Binding edits in a minibinder against a DUF2691 family protein

The target was a DUF2691 family protein from Bacillota.

Target sequence: MYYTYMDKVFEALTNVHLKYNWLISNYECNCYPNELIPFGKEYVWITGEKLNQIIFENEIQFIWGVFSAFEKDIKKEDALKYPLPYADGNPSYWRNNFNIQHPLAKIEIVPWDSTLVLIIAEENIVVESFLKSFPLAEELSEYNSRH

Starting minibinder sequence: NQYQLAPPPTDVPDKEVEEYIRRLKAAGDDLEAKRAILDEFEEKYPTYGLQNNPPMEELKALIREIIRAR

Modelled complex:
């Protein structure tokens, strides 16, 4: 099962993603549908409905990327005032002092090196919904403590 | 709050990693053979992504090339 096609991840959120606008940044994929997730761009800014189209109507595998959720009243221009979230080469994952990378985002979801997914969210109910579908999910700090 | 990761990572023994590297290199330019080897590996070790020791980093580079070649 390839987790970084992201369909099982967003299914686990039970349509929560439809409530947000999304920034997908520093992404690398197996293919790039030009009107959805173009090659050579550092980011896309999309609605939750468009995110559904990208994930459930396409066979896009993410090697890297960061999906950041914003309340609908957050403007794209305000979100872009901050550094774009990234995963590949980011040392913060090993520091156990975690925050969502984008200061205005409520949810961060990371396809990691084509193999697994990381999620952090401001509201516990989002994480609880995820854990119902992935009950064996592990805290990253727990992983770090034994490696 | 805290990152949750799924699925839980599995460690791949270095000897296994080195064997898969040899098999992928021996397949040369045969992308279908490489994809079959990758499918076998991911069936056995679905969650290698956080392992970062030198043989695994080499294997990951080969895997990324296969994914990019779609």
């Amino acid at each position: 099962m390839y987790y970084t096609y992201m369909d099982k991840v967003f299914e686990a959120l039970t349509n929560v993603h439809l409530k947000y606008n999304w920034l997908i940044s520093n992404y690398e994929c197996n293919c790039y549908p030009n009107e959805l997730i173009p090659f050579g761009k550092e980011y896309v800014w999309i609605t939750g409905e468009k995110l559904n189209q990208i994930i459930f109507e396409n066979e896009i595998q993410f090697i890297w990327g960061v999906f950041s959720a914003f309340e609908k009243d957050i403007k794209k221009e305000d979100a872009l005032k901050y550094p774009l979230p990234y995963a590949d080469g980011n040392p913060s994952y090993w520091r156990n002092n975690f925050n969502i990378q984008h200061p205005l985002a409520k949810i961060e979801i990371v396809p990691w090196d084509s193999t697994l997914v990381l999620i952090i969210a401001e509201e516990n109910i989002v994480v609880e919904s995820f854990l119902k579908s992935f009950p064996l999910a592990e805290e990253l700090s727990e992983y770090n403590s034994r490696h | 709050n805290q990152y949750q990761l799924a699925p839980p990572p599995t460690d791949v023994p270095d000897k296994e990693v080195e064997e898969y590297i040899r098999r992928l290199k021996a397949a040369g330019d045969d992308l279908e053979a490489k994809r079959a080897i990758l499918d076998e590996f991911e069936e056995k070790y679905p969650t290698y992504g956080l392992q970062n020791n030198p043989p695994m980093e080499e294997l990951k580079a080969l895997i990324r090339e296969i994914i990019r070649a779609r």

All structures and binding outcomes here are predictions drawn from a modeled interface, not measurements.

Round 1 made the binder edit P46D, which was predicted to diminish binding sharply. The loop proline had only grazed target T115, yet with aspartate the binder could not be placed reliably. So light a contact hardly explains the loss, though proline's rigidity may have held the loop in shape.

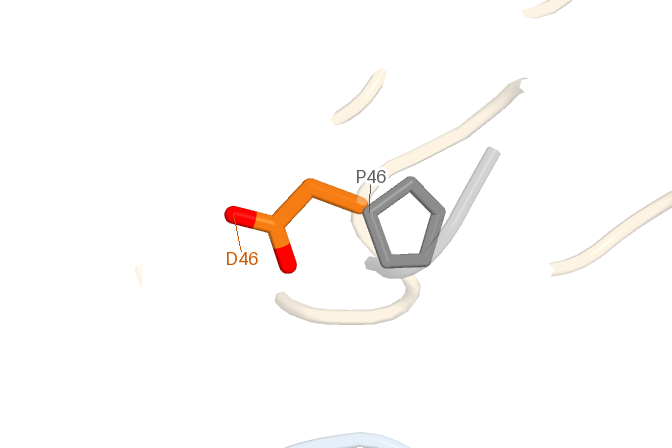
P46D is shown with the variant laid onto the earlier pose, the old side chain gray and the new one orange; target residues, blue in close-ups, are too distant to appear. Here and below, any dashes link polar atoms that lie close in one sampled model; the text goes by what most predictions agree on, which may be fewer bonds.

Round 2 paired N1H/I67F and was also predicted to diminish binding greatly. At the binder's tip, N1 had rested on target I120, while I67 in the third helix had fitted against target N30, Q61 and I63. The variant had no trustworthy pose. A rigid phenyl ring might not fit where isoleucine did, but either edit could have been responsible.

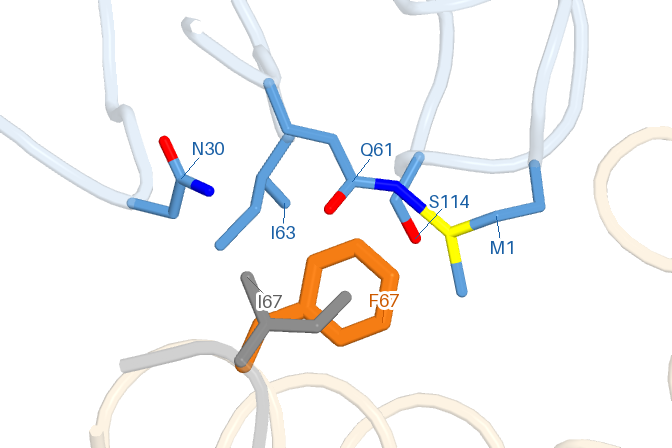
I67F is shown with target M1, N30, Q61, I63 and S114.

In round 3, the prediction for P7Y was severely diminished binding. This proline, just past the binder's strand, had leaned on target Y3. With tyrosine the binding mode became uncertain, perhaps because the strand's exit needed a compact residue that restrains the backbone.

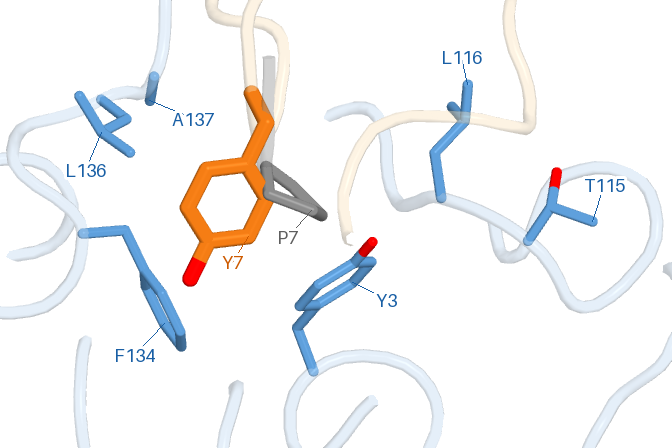
P7Y appears with target Y3, T115, L116, F134, L136 and A137.

Round 4 introduced Y3W, which was predicted to boost binding and became the current lead. In the binder's opening loop, tyrosine had sat among target Y93, F98, E108, L118, I120 and L140, hydrogen bonding to E108. Tryptophan gave up that bond and the F98 contact, but reached target V110 and I119, bonded to the backbone of N97, and kept the backbone pairing with L140. Elsewhere, binder N1 gained a hydrogen bond to the target's E122 backbone, and binder R70 to target Y5. The larger indole plausibly filled more of this mostly hydrophobic pocket, although the gains elsewhere may also have contributed.

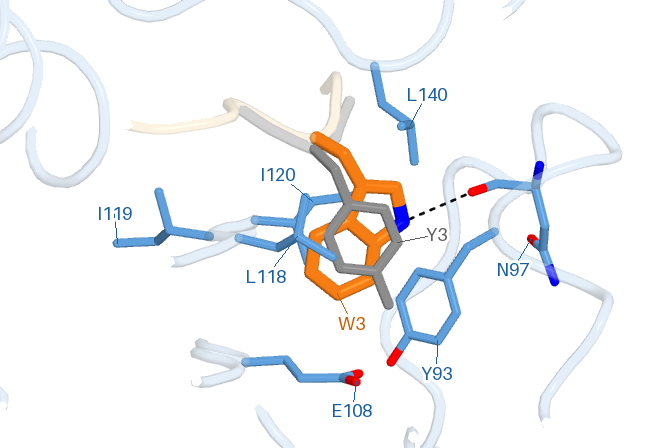
Y3W is shown among target Y93, N97, E108, L118, I119, I120 and L140.

P7L, in round 5, was predicted to diminish binding substantially against the new lead. Proline had touched target Y3 and L116, whereas leucine kept only Y3. Binder W3 gained contact with target F98 but lost its bond to N97, and binder Q2 and A6 parted from target F98 and F134, respectively. With tyrosine also failing here, proline's hold on the neighboring strand seemed more important than hydrophobic bulk.

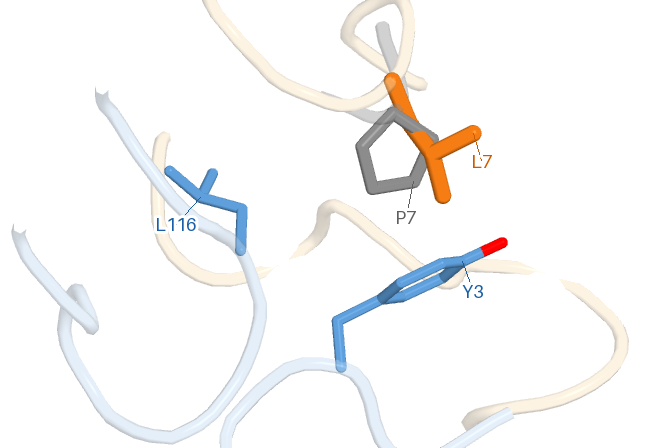
P7L is shown beside target Y3 and L116.

Round 6 tested L38Q in the binder's second helix, and predicted binding was greatly diminished. Leucine had merely brushed target Y2, but the glutamine variant had no dependable placement. The contacts left this unexplained; a polar amide may have disturbed the helix's local packing.

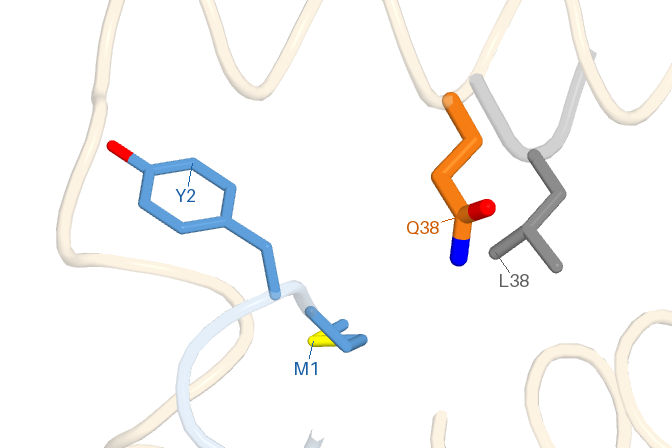
L38Q appears with target M1 and Y2.

The strand edit L5I, in round 7, was predicted to diminish binding. Leucine had lain against target L118, L140 and Y143. Isoleucine kept L118 and the backbone bond to target E138, but traded L140 and Y143 for L116. Binder N1 and Q2 also lost hydrogen bonds to target E122 and S141. Branching closer to the backbone probably made isoleucine a poorer fit, despite its equal size.

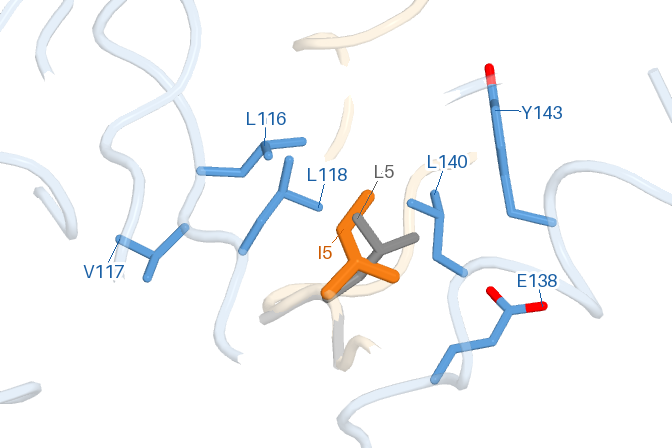
L5I is shown with target L116, V117, L118, E138, L140 and Y143.

Round 8 tried L38I, which was predicted to diminish binding heavily. Leucine's glancing contact with target Y2 gave way to an uncertain pose, as it had with glutamine. Hydrophobicity alone was apparently insufficient here, and side-chain shape may have mattered.

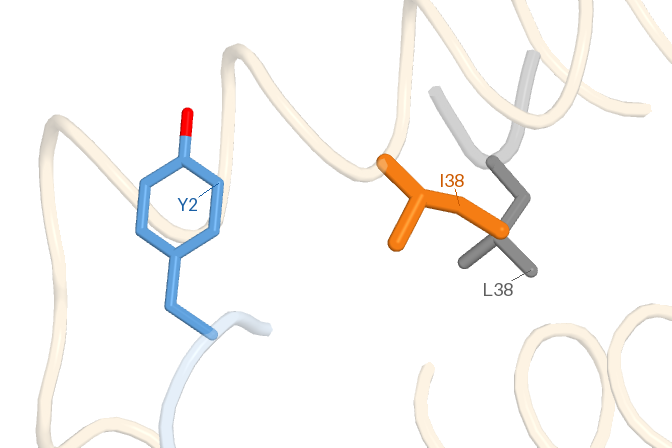
L38I is shown near target Y2.

In round 9, Q4Y was predicted to boost binding, and it joined Y3W in the current lead. Glutamine, in the binder's strand, had paired its backbone with target I119 and lain across V127 and L131. Tyrosine preserved these contacts and added target E139. Binder W3, L5 and A6 picked up target F98, E138 and A137, respectively, although binder N1 lost its bonds to the target's A121 and E122 backbone and binder Q2 left F98. A ring with a polar tip seemed well suited to a hydrophobic patch bordered by glutamate.

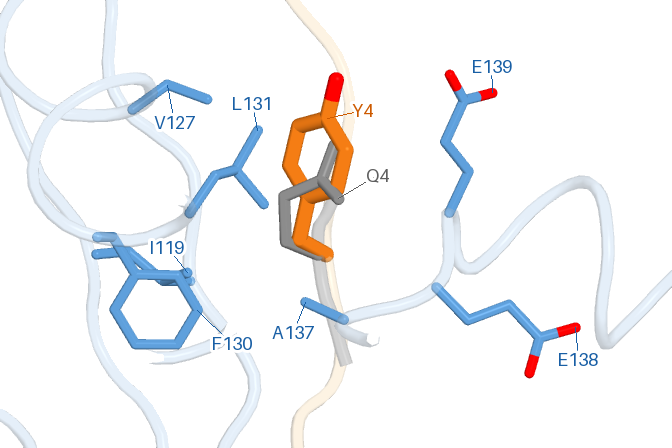
Q4Y appears among target I119, V127, F130, L131, A137, E138 and E139.

Removing that hydroxyl with Y4F, in round 10, was predicted to diminish binding. Phenylalanine retained the backbone bond to target I119 and the packing against V127, L131 and E139, and even added E138. The contacts therefore did not explain the decline. Tyrosine's hydroxyl may have suited the patch's acidic edge, though no specific hydrogen bond to it was seen.

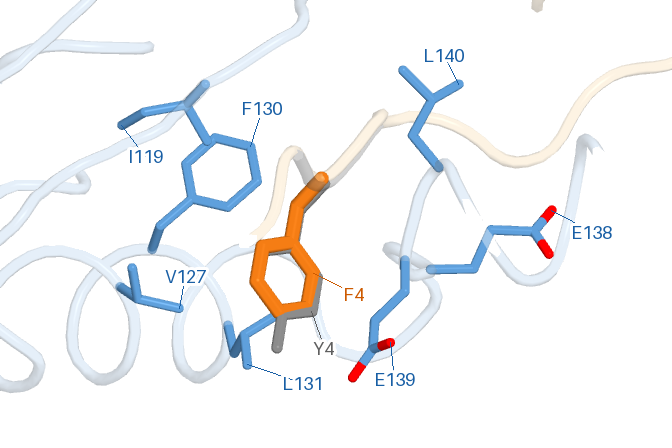
Y4F is shown with target I119, V127, F130, L131, E138, E139 and L140.

Round 11 combined L38Y/R68K. The pair was predicted to boost binding, and both edits entered the current lead. Where leucine had scarcely reached target Y2, tyrosine settled against it and hydrogen bonded to target Q61. In the binder's third helix, lysine preserved arginine's salt bridge to target E28 and added contact with I63. Each side chain offered nonpolar surface ending in a useful polar group, and neither could be credited alone.

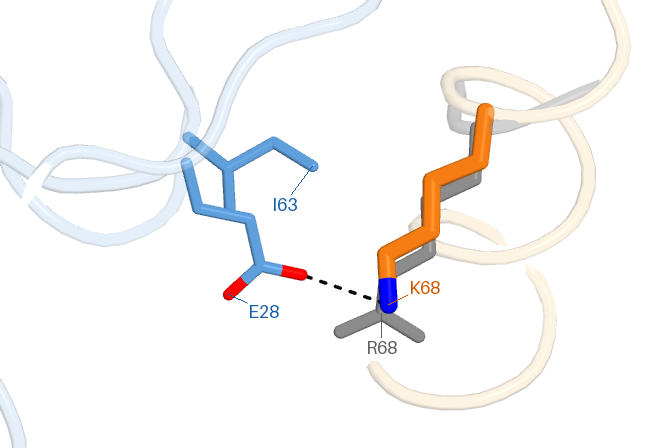
R68K is shown beside target E28 and I63.

Round 12 made the reversion W3Y, which left predicted binding essentially unchanged. Tryptophan had by now been bonding to the target's F98 backbone. Tyrosine lost that bond and the reach to target V110 and I119, but recovered the bond to E108. Binder Q2 also regained target F98, while binder N1 lost a bond to target N99. Tryptophan's earlier advantage thus seemed to depend on the surrounding sequence. The current lead kept W3.

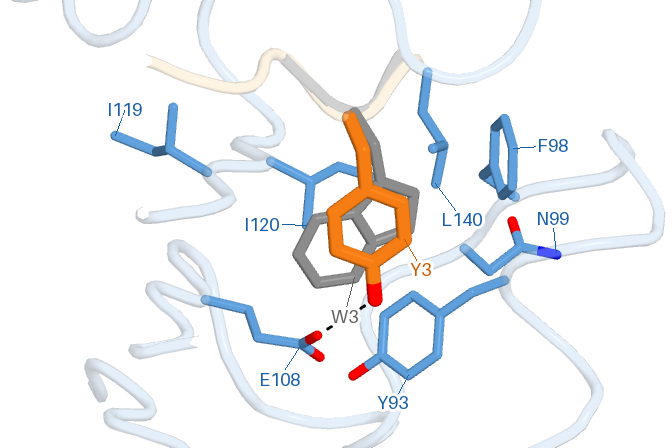
W3Y appears with target Y93, F98, N99, E108, I119, I120 and L140.

For D39F/L50A, in round 13, the prediction was diminished binding. Aspartate in the binder's second helix had hydrogen bonded to target Y2, whereas phenylalanine found no lasting partner, and binder Y38 lost Y2 as well. The loop leucine had nestled among target W94, W112, L116 and Y143; the shorter alanine reached only W94 and Y143. The missing bond, the emptier hydrophobic pocket or both could have accounted for the loss.

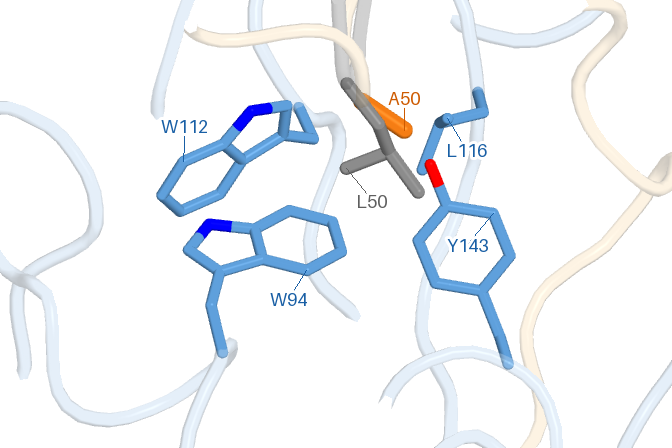
L50A is shown among target W94, W112, L116 and Y143.

Round 14 placed R35I in the second helix, with no appreciable change in predicted binding, and it was not carried forward. Arginine had only skimmed target Y5, and isoleucine made no persistent contact, although binder R70 gained a hydrogen bond to target Q61. Position 35 appeared peripheral.

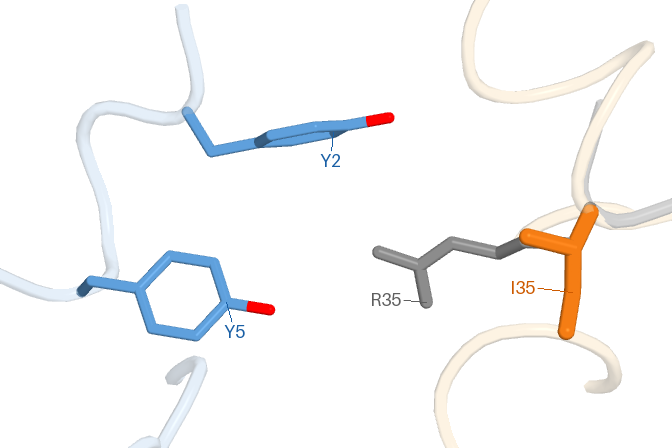
R35I is shown with target Y2 and Y5.

Y38K, in round 15, was predicted to diminish binding drastically. Lysine abandoned tyrosine's partners, target Y2 and Q61, for a salt bridge with target D113 and hydrogen bonds to its backbone and to S114. The pose shifted, and despite some new packing around the strand, binder P7 lost target Y3 and L116. The new charge pair may have drawn the binder into a poorer overall fit.

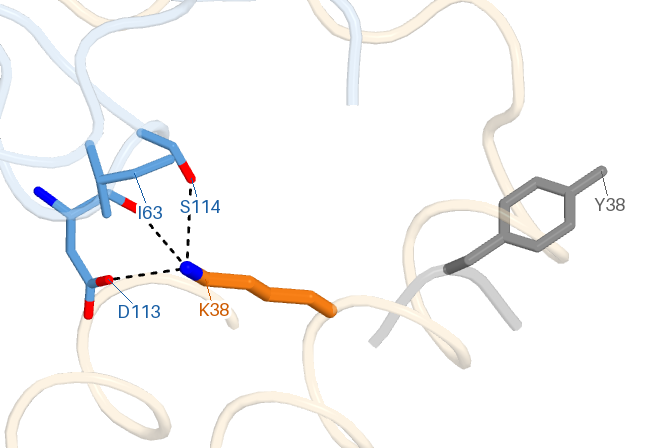
Y38K is shown with target I63, D113 and S114, the old binder laid onto the new pose.

Round 16 brought N1G/R64Q, and predicted binding diminished steeply. Binder N1 had bonded to target N99 and rested on I120, which glycine hardly reached. In the third helix, R64 had lain against target I63 and formed a salt bridge with D113; neutral glutamine held neither. Binder L50 also lost target W94 and W112, and binder K68 lost I63. Removing the charge was a plausible cause, but its effect could not be separated from that of glycine.

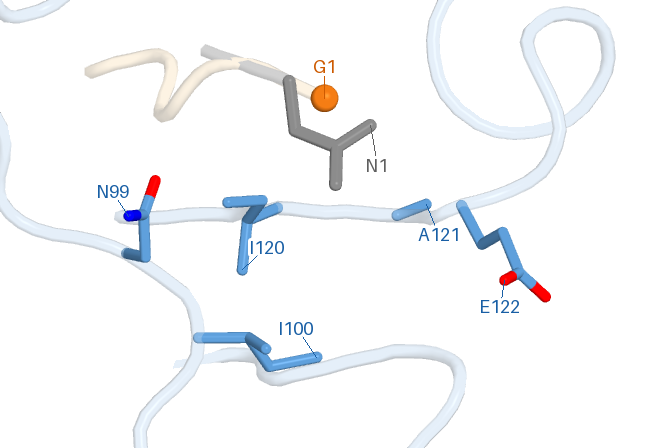
N1G appears with target N99, I100, I120, A121 and E122.

The best design overall was the lead from round 11, carrying Y3W/Q4Y/L38Y/R68K. Together these edits were predicted to boost binding greatly over the start, and the interface was modeled with confidence.

Final sequence: NQWYLAPPPTDVPDKEVEEYIRRLKAAGDDLEAKRAIYDEFEEKYPTYGLQNNPPMEELKALIREIIKAR

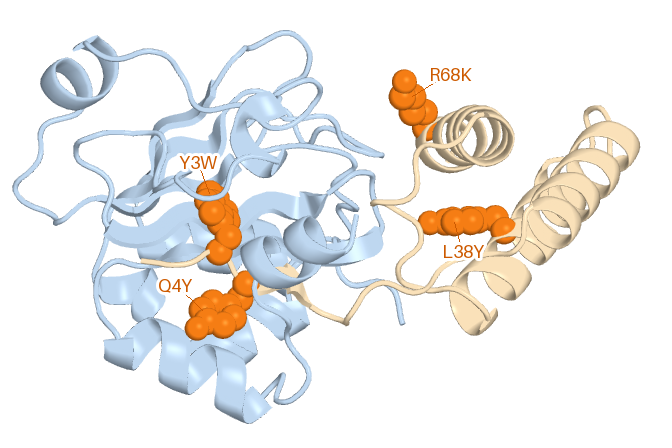
The whole final complex is shown with the target pale blue, the binder pale orange and the side chains that differ from the start as orange spheres.

The predictions favored a binder whose residues 3 to 6 paired their backbone with target L140, I119, E138 and V117. Along that stretch, they called for an aromatic at position 3, where tryptophan and tyrosine ended up comparable, tyrosine over glutamine or phenylalanine at 4, and leucine over isoleucine at 5, followed by proline at 7. On the binder's helices, they favored tyrosine at 38 against target Y2 and Q61, together with lysine at 68 facing target E28.

Paired edits gave less direct support for keeping the binder's polar N1 and D39, a full-sized hydrophobic residue at 50 against target W94 and W112, a positive charge at 64 toward target D113, and isoleucine at 67. The predictions argued against glutamine, isoleucine or lysine at binder position 38, and against the tested replacements for prolines 7 and 46, even though P46 had scarcely touched the target.